# Fitting a nanobody to a DUF3006 protein

A methionine sits on a strand of the target, just where the first two binding loops of the starting nanobody come together. Around it lies a largely nonpolar patch, bordered by an arginine-bearing strand and a loop with an aspartate. The target is a DUF3006 domain-containing protein from Cystobacterineae. All structures and binding effects here are predictions rather than measurements, and they may be mistaken.

Target: MIAVIDQLDDDWAVLSTEDGEVRRVPRSALPARAREGDAVELDTMQLDPAATERLRSEIAAARARARKKSEPPGDL

Starting nanobody: QVQLQESGGGLVQAGGSLRLSCAVSGIAVSRIFVYWYRQAPGKQRELVAIIMGLDVTWYADSAKGRFTISRDNTKNTVYLQMDNLKPEDTAVYYCNAQYGRGDYWGQGTQVTVSS

In silico complex, binder last:
Amino acid sequence: MIAVIDQLDDDWAVLSTEDGEVRRVPRSALPARAREGDAVELDTMQLDPAATERLRSEIAAARARARKKSEPPGDL
Amino acid sequence: QVQLQESGGGLVQAGGSLRLSCAVSGIAVSRIFVYWYRQAPGKQRELVAIIMGLDVTWYADSAKGRFTISRDNTKNTVYLQMDNLKPEDTAVYYCNAQYGRGDYWGQGTQVTVSS
């Protein structure tokens, strides 16, 4: 199960899963290199760089689609 | 209806051992993170140990090397084995689980370590 690091401070991390579950863990439960926005495999508590890049790409694509839908048609 | 119930507390001499149990109902213990907290009189509640995914564990510095968290999926129960107990381990011990957006707590079990 993949989660994203939503918030990360000196003491705690907040992880969110794809289905909206939230898990709170100590900062030291994550690798020292972990940053907000990184994907974590919850079975191992290790970073998943491929999942991080996939999610970043999906967010960018979703934002591009949303901008196109919110623009009025090139009408008159 | 996620419910947690602790047991296994008691009075023990310093250097002794106890095993706490956290019985979980309403959800498979393999699907959640289970936390052990403790609270001594007049102190803030503190996190002691976590069991996560494929039995990945975390321990507070005060517990490392002395406490072991484990889980038995068949009994749907999480254990905290506490060895080489010290008087400063005296506290009420609580298990906790986070599922969905809910935060679930047991009633606590008293651990008293005498000198």
């Amino acid at each position: 199960m993949i989660a994203v690091i939503d918030q990360l401070d000196d003491d705690w991390a907040v992880l969110s899963t794809e289905d909206g579950e939230v898990r709170r863990v100590p900062r030291s439960a994550l690798p020292a290199r972990a940053r907000e926005g990184d994907a974590v495999e919850l079975d191992t508590m290790q970073l998943d760089p491929a999942a991080t890049e996939r999610l970043r790409s999906e967010i960018a694509a979703a934002r591009a689609r949303a901008r196109k839908k919110s623009e009025p048609p090139g009408d008159l | 209806q996620v419910q947690l119930q602790e047991s296994g507390g008691g009075l023990v001499q310093a250097g002794g051992s106890l095993r706490l149990s956290c019985a979980v109902s309403g959800i498979a213990v393999s699907r959640i993170f289970v936390y052990w907290y403790r609270q001594a009189p007049g102190k803030q509640r503190e996190l002691v140990a976590i069991i996560m995914g494929l039995d990945v564990t975390w321990y507070a510095d005060s517990a490392k090397g002395r406490f072991t968290i484990s889980r038995d999926n068949t009994k749907n129960t999480v254990y905290l084995q506490m060895d080489n107990l010290k008087p400063e381990d005296t506290a009420v011990y609580y298990c906790n689980a986070q599922y969905g957006r809910g935060d679930y707590w047991g009633q606590g079990t008293q651990v008293t370590v005498s000198s």

Residues are numbered sequentially along each chain, not by an antibody scheme. Each mutant is made from and compared with the working design, the best one so far.

## The target's proline and the strand beside it

The first mutant, I50->V in CDR2, performs about the same as the starting design in silico. Isoleucine rests against the target's P26, and valine, one carbon smaller, still reaches it. The binder's M52 also picks up contact with target A29, but with no clear benefit, I50 stays.

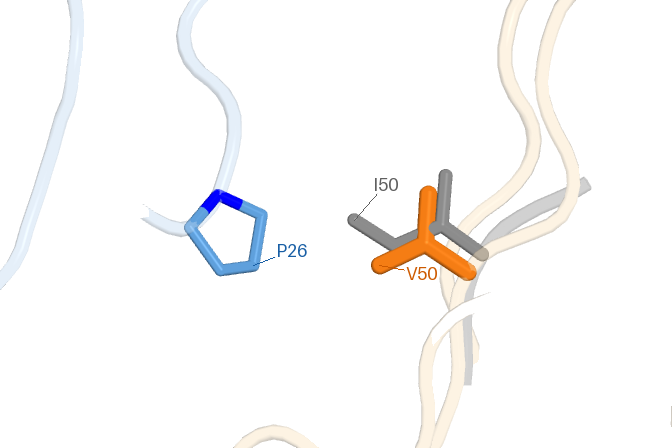
I50->V beside target P26, with the old side chain in gray, the new one in orange and the target in blue. Dashes in these pictures mark polar contacts in a single prediction; only those that persist from model to model count as bonds in the text.

Q98->D/G102->S, both in CDR3, underperforms badly in silico. The binder's Q98 hydrogen-bonds to the backbone of target R24, while G102 has no lasting contact. The mutant cannot be placed reliably on the target. Aspartate lacks glutamine's donor group, which may matter, though the two edits are not separated.

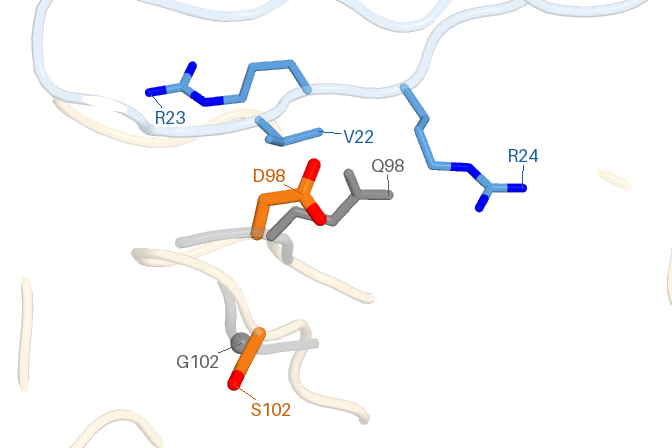
Q98->D/G102->S laid onto the working design's pose, near target V22, R23 and R24.

## CDR1 and the nonpolar patch

Pairing a CDR1 edit with one in CDR2, F33->Q/V56->Y underperforms by a wide margin in silico. The binder's F33 nestles among target R23, V25, L42 and M45, and its V56 leans on target T44 and M45. No dependable pose emerges after the edits. A polar amide may suit the patch poorly, or tyrosine may be too bulky for valine's place.

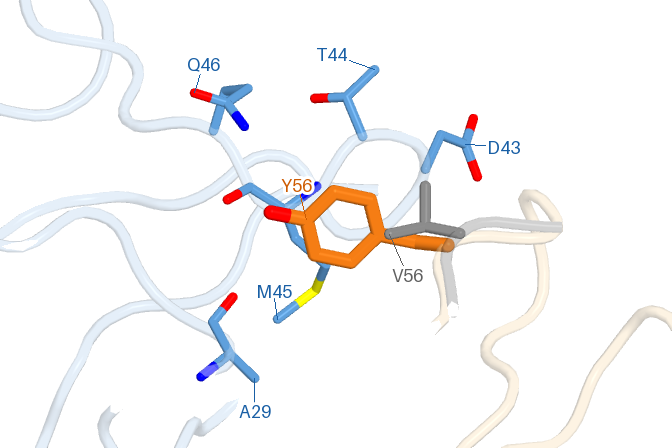
V56->Y overlaid on the working design's pose, with target A29, D43, T44 and M45.

Y35->D/R101->Q also underperforms heavily in silico. The binder's Y35 donates a hydrogen bond to the backbone of target R24, whereas R101 in CDR3 has no regular partner. The mutant's placement is uncertain. Y35->D is the likelier cause, since a short carboxylate cannot stand in for tyrosine's far-reaching hydroxyl.

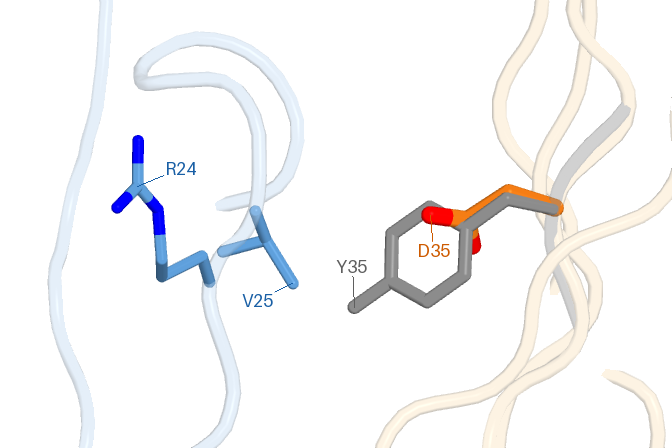
Y35->D laid onto the working design's pose, beside target R24 and V25.

With R31->W/F33->Y, both in CDR1, the nanobody greatly underperforms in silico. R31 only grazes target R23, while F33 sits well within the patch, and the mutant finds no convincing pose. Burying a hydroxyl at 33 could be costly, but so could fitting a tryptophan at 31.

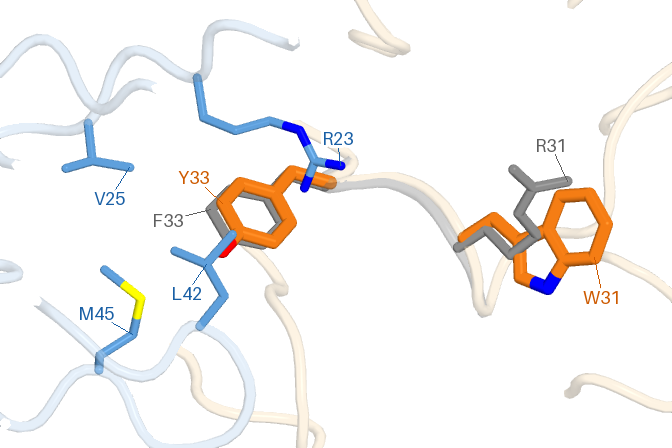
R31->W/F33->Y overlaid on the working design's pose, with target R23, V25, L42 and M45.

## Where the patch meets the aspartate loop

G53->L/R101->L underperforms in silico. Glycine in CDR2 lightly brushes target L42 and D43. Its leucine replacement presses against L42, but the neighboring binder residue, L54, loses its backbone hydrogen bond with D43. Position 101 has no steady contact either way, so the added bulk at 53 may be nudging CDR2 out of place.

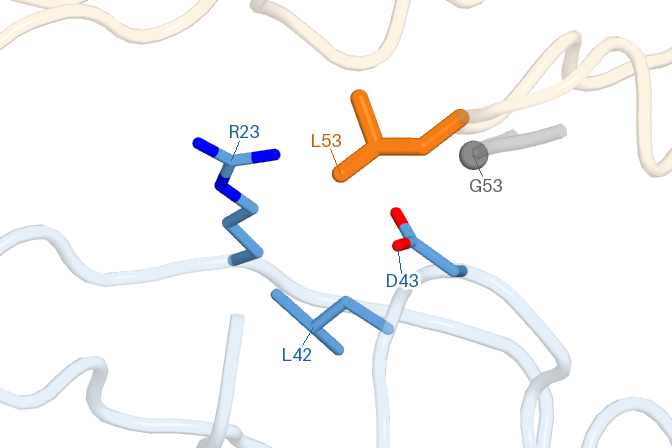
G53->L with target R23, L42 and D43.

On its own, F33->W underperforms the working design in silico. Tryptophan keeps phenylalanine's contacts with target R23, V25 and L42 but misses M45. The binder's V56 also leaves target T44 and M45, and its L54 loses the bond to target D43. The larger ring seems to fit only at the expense of CDR2.

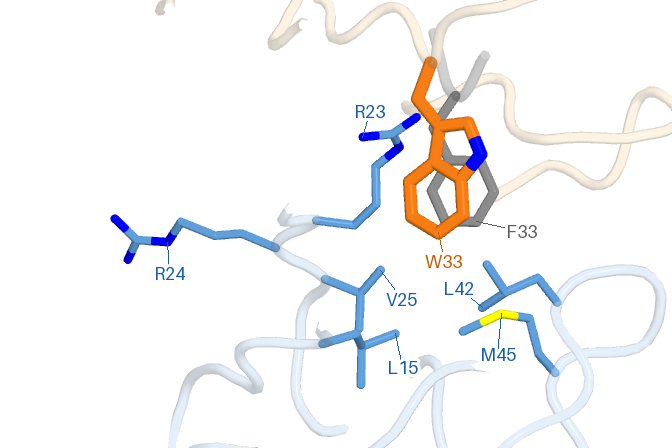
F33->W among target L15, R23, V25, L42 and M45.

The mutant V56->M/Y99->K underperforms in silico as well. In CDR3, lysine turns tyrosine's faint touch on target E21 into a salt bridge. Methionine, however, only skims target D43 and T44, where valine sits snugly against T44 and M45. Binder F33 loses target M45, and L54 again loses its backbone bond. The new charge pair apparently cannot offset this looser fit.

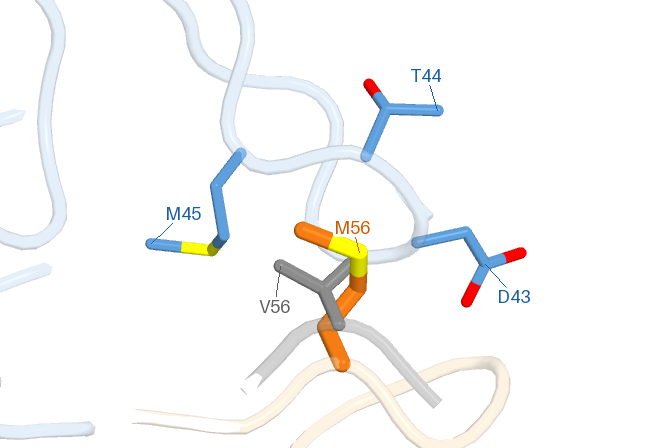
V56->M beside target D43, T44 and M45.

L54->P outperforms in silico and becomes the working design. Leucine lies against target D43 and shares a backbone hydrogen bond with it, while proline, which has no backbone NH, hardly reaches it. The contacts do not explain the gain, though proline may stiffen CDR2 in a useful shape. Evidently, losing this bond is not always harmful.

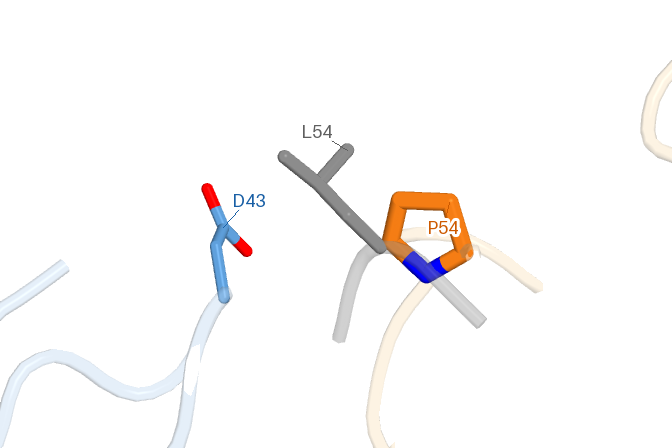
L54->P next to target D43.

## Along the arginine-bearing strand

In silico, I32->L/Y99->F outperforms the working design, and both edits are carried forward. Either residue at binder position 32 just grazes target R23. Y99 by now rests on target E21, and phenylalanine does the same without the hydroxyl. With the contacts unchanged, the reason is unclear and neither edit can claim the credit.

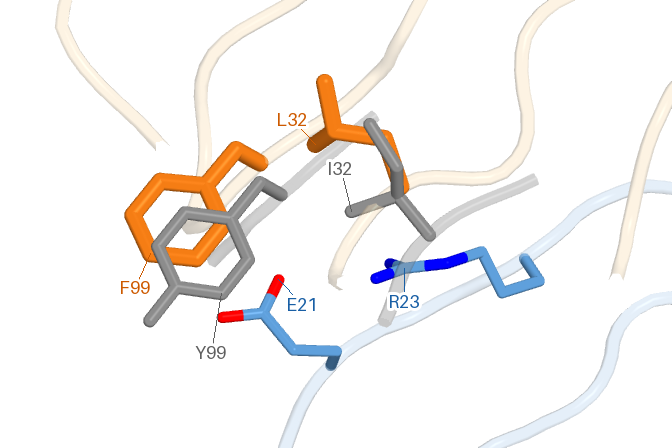
I32->L/Y99->F with target E21 and R23.

Y35->W underperforms severely in silico. In the working design, tyrosine both lies against target R24 and hydrogen-bonds to its backbone, whereas tryptophan leaves no trustworthy pose. Since this is a lone edit, an aromatic ring is evidently not enough here. Tyrosine's narrower shape, its hydroxyl or both appear to matter.

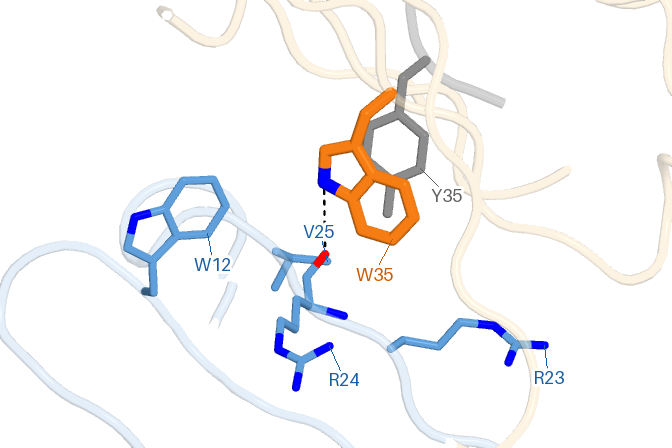
Y35->W near target W12, R23, R24 and V25.

## The CDR2 tip and its surroundings

With P54->K/A56 replacing valine, written P54->K/V56->A, the nanobody outperforms in silico, giving a new working design. Proline has no persistent contact at this stage, while lysine lies against target D43 and makes a backbone hydrogen bond to it. Alanine keeps valine's contacts with target T44 and M45 but gives up D43. A positive charge near the aspartate may help, as may less bulk at 56.

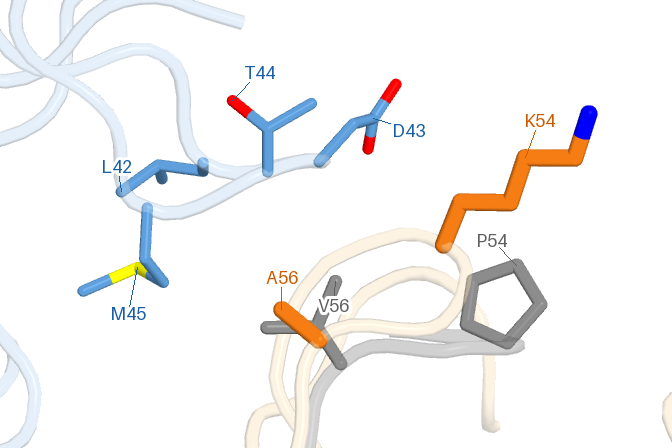
P54->K/V56->A with target L42, D43, T44 and M45.

F33->Q/K54->R underperforms sharply in silico. Before the edits, binder F33 touches target R23, V25 and L42, and K54 holds target D43. Afterward, the complex has no reliable arrangement. Lysine to arginine is a mild change, so suspicion falls on losing the ring at 33.

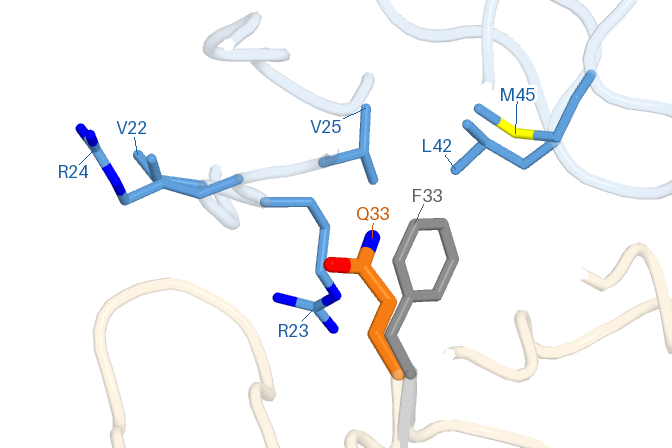
F33->Q laid onto the working design's pose, among target R23, V25, L42 and M45.

K54->R alone comes out roughly level in silico, so lysine stays. Arginine keeps the packing and backbone hydrogen bond with target D43 and adds a salt bridge, while binder D55 and A56 gain backbone bonds to the same residue. These extras bring no evident advantage. The result does point to F33->Q as the damaging edit in the previous mutant.

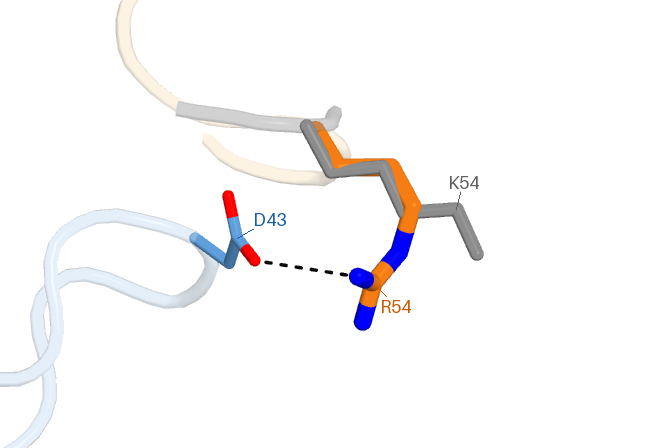
K54->R beside target D43.

A56->T/F99->D underperforms by a large margin in silico. Threonine trades alanine's packing against target T44 and M45 for a hydrogen bond to the D43 backbone, and binder K54 loses its own bond to that residue. At 99, a ring resting on target E21 gives way to an aspartate that only skirts E21, V22 and R23. Lost packing and repulsion between the acids could both contribute.

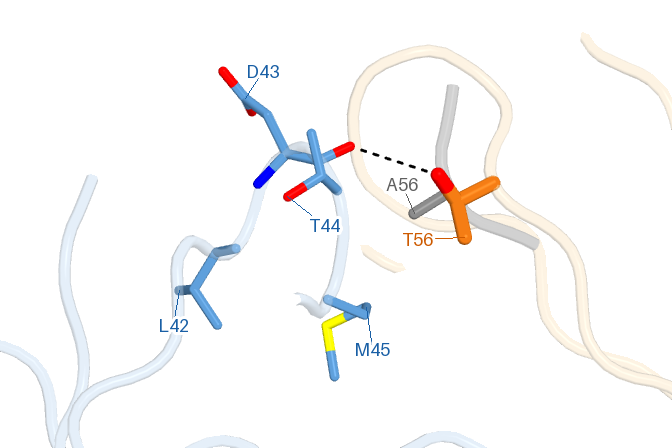
A56->T with target L42, D43, T44 and M45.

Restoring two starting residues, K54->L/F99->Y strongly underperforms in silico. Leucine still touches target D43 but lacks lysine's backbone hydrogen bond and positive charge. Tyrosine sits on target E21 much as phenylalanine does. The visible loss is at 54, although a cost from the hydroxyl at 99 cannot be excluded.

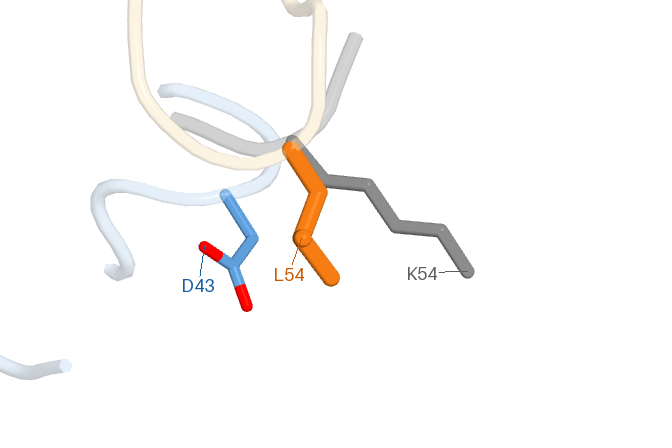
K54->L next to target D43.

The CDR2 pair K54->F/A56->E underperforms drastically in silico. Lysine and alanine together cover target D43, T44 and M45, and their replacements yield no credible pose. Removing a positive charge and adding a negative one near the aspartate is plausibly unfavorable, and glutamate may also crowd alanine's spot.

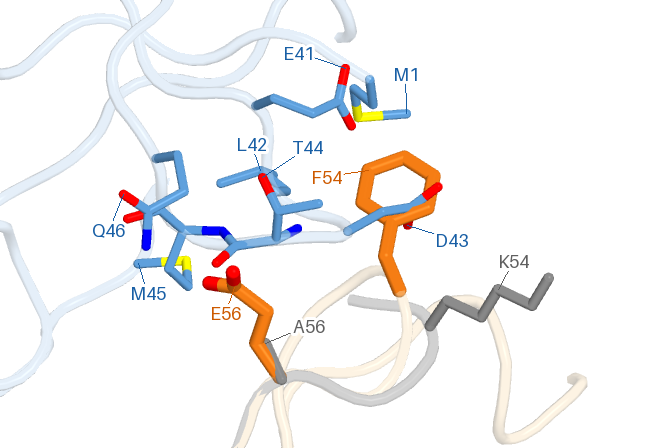
K54->F/A56->E overlaid on the working design's pose, near target E41, D43, T44 and M45.

## The aromatic pair in CDR1

In silico, F33->L/Y35->A greatly underperforms the working design. Leucine retains target R23 but loses V25 and L42, and alanine gives up tyrosine's hold on target R24. CDR3 gains contacts: binder Q98 packs against R24 and bonds to its backbone, and G100 makes a backbone bond with target V22. These apparently cannot replace the two rings.

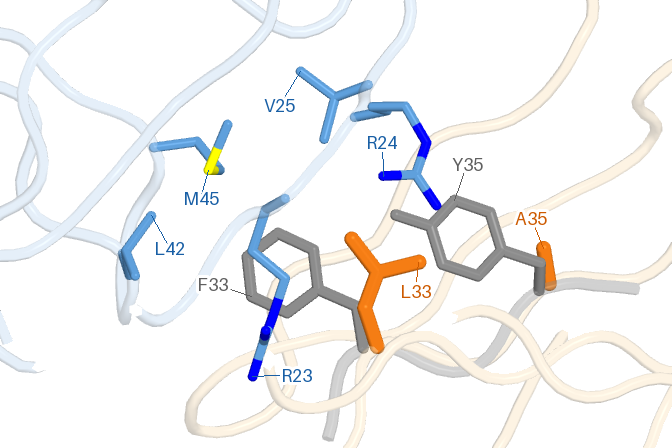
F33->L/Y35->A among target R23, R24, V25, L42 and M45.

## What the whole site asks of a binder

The best design overall carries I32->L/L54->K/V56->A/Y99->F. It far outperforms the starting nanobody in silico, and its interface is predicted with confidence.

Final nanobody: QVQLQESGGGLVQAGGSLRLSCAVSGIAVSRLFVYWYRQAPGKQRELVAIIMGKDATWYADSAKGRFTISRDNTKNTVYLQMDNLKPEDTAVYYCNAQFGRGDYWGQGTQVTVSS

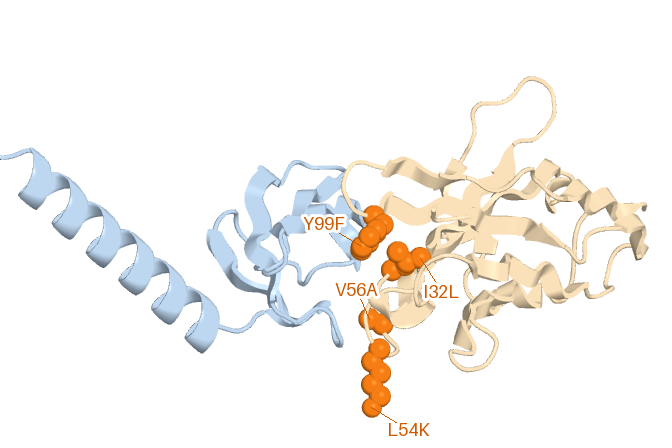
The final complex, with the target in pale blue, the binder in pale orange and side chains that differ from the start as orange spheres.

The predictions favor a closely fitted aromatic pair in CDR1: phenylalanine at 33 against target R23, V25 and L42, and tyrosine at 35 bonding to the backbone of target R24. Beside them, the binder's hydrophobic L47, I50, M52 and W58 cover target W12, P26, A29 and M45. Of this group only position 50 is varied, and valine serves about equally well.

At the target's aspartate loop, they favor lysine or arginine at binder position 54, together with a small alanine at 56 and glycine at 53, whose backbone bonds with target L42. Against target E21 they favor phenylalanine at 99, in company with leaucine at 32.

The predictions argue against enlarging the ring at 33 or 35, or making 33 polar. Less directly, because the edits come in pairs, they discourage small replacements for those rings, bulk at 53 or 56, and acidic side chains facing the target's E21 or D43. An extra salt bridge or hydrogen bond is a poor trade here when it comes with lost nonpolar packing.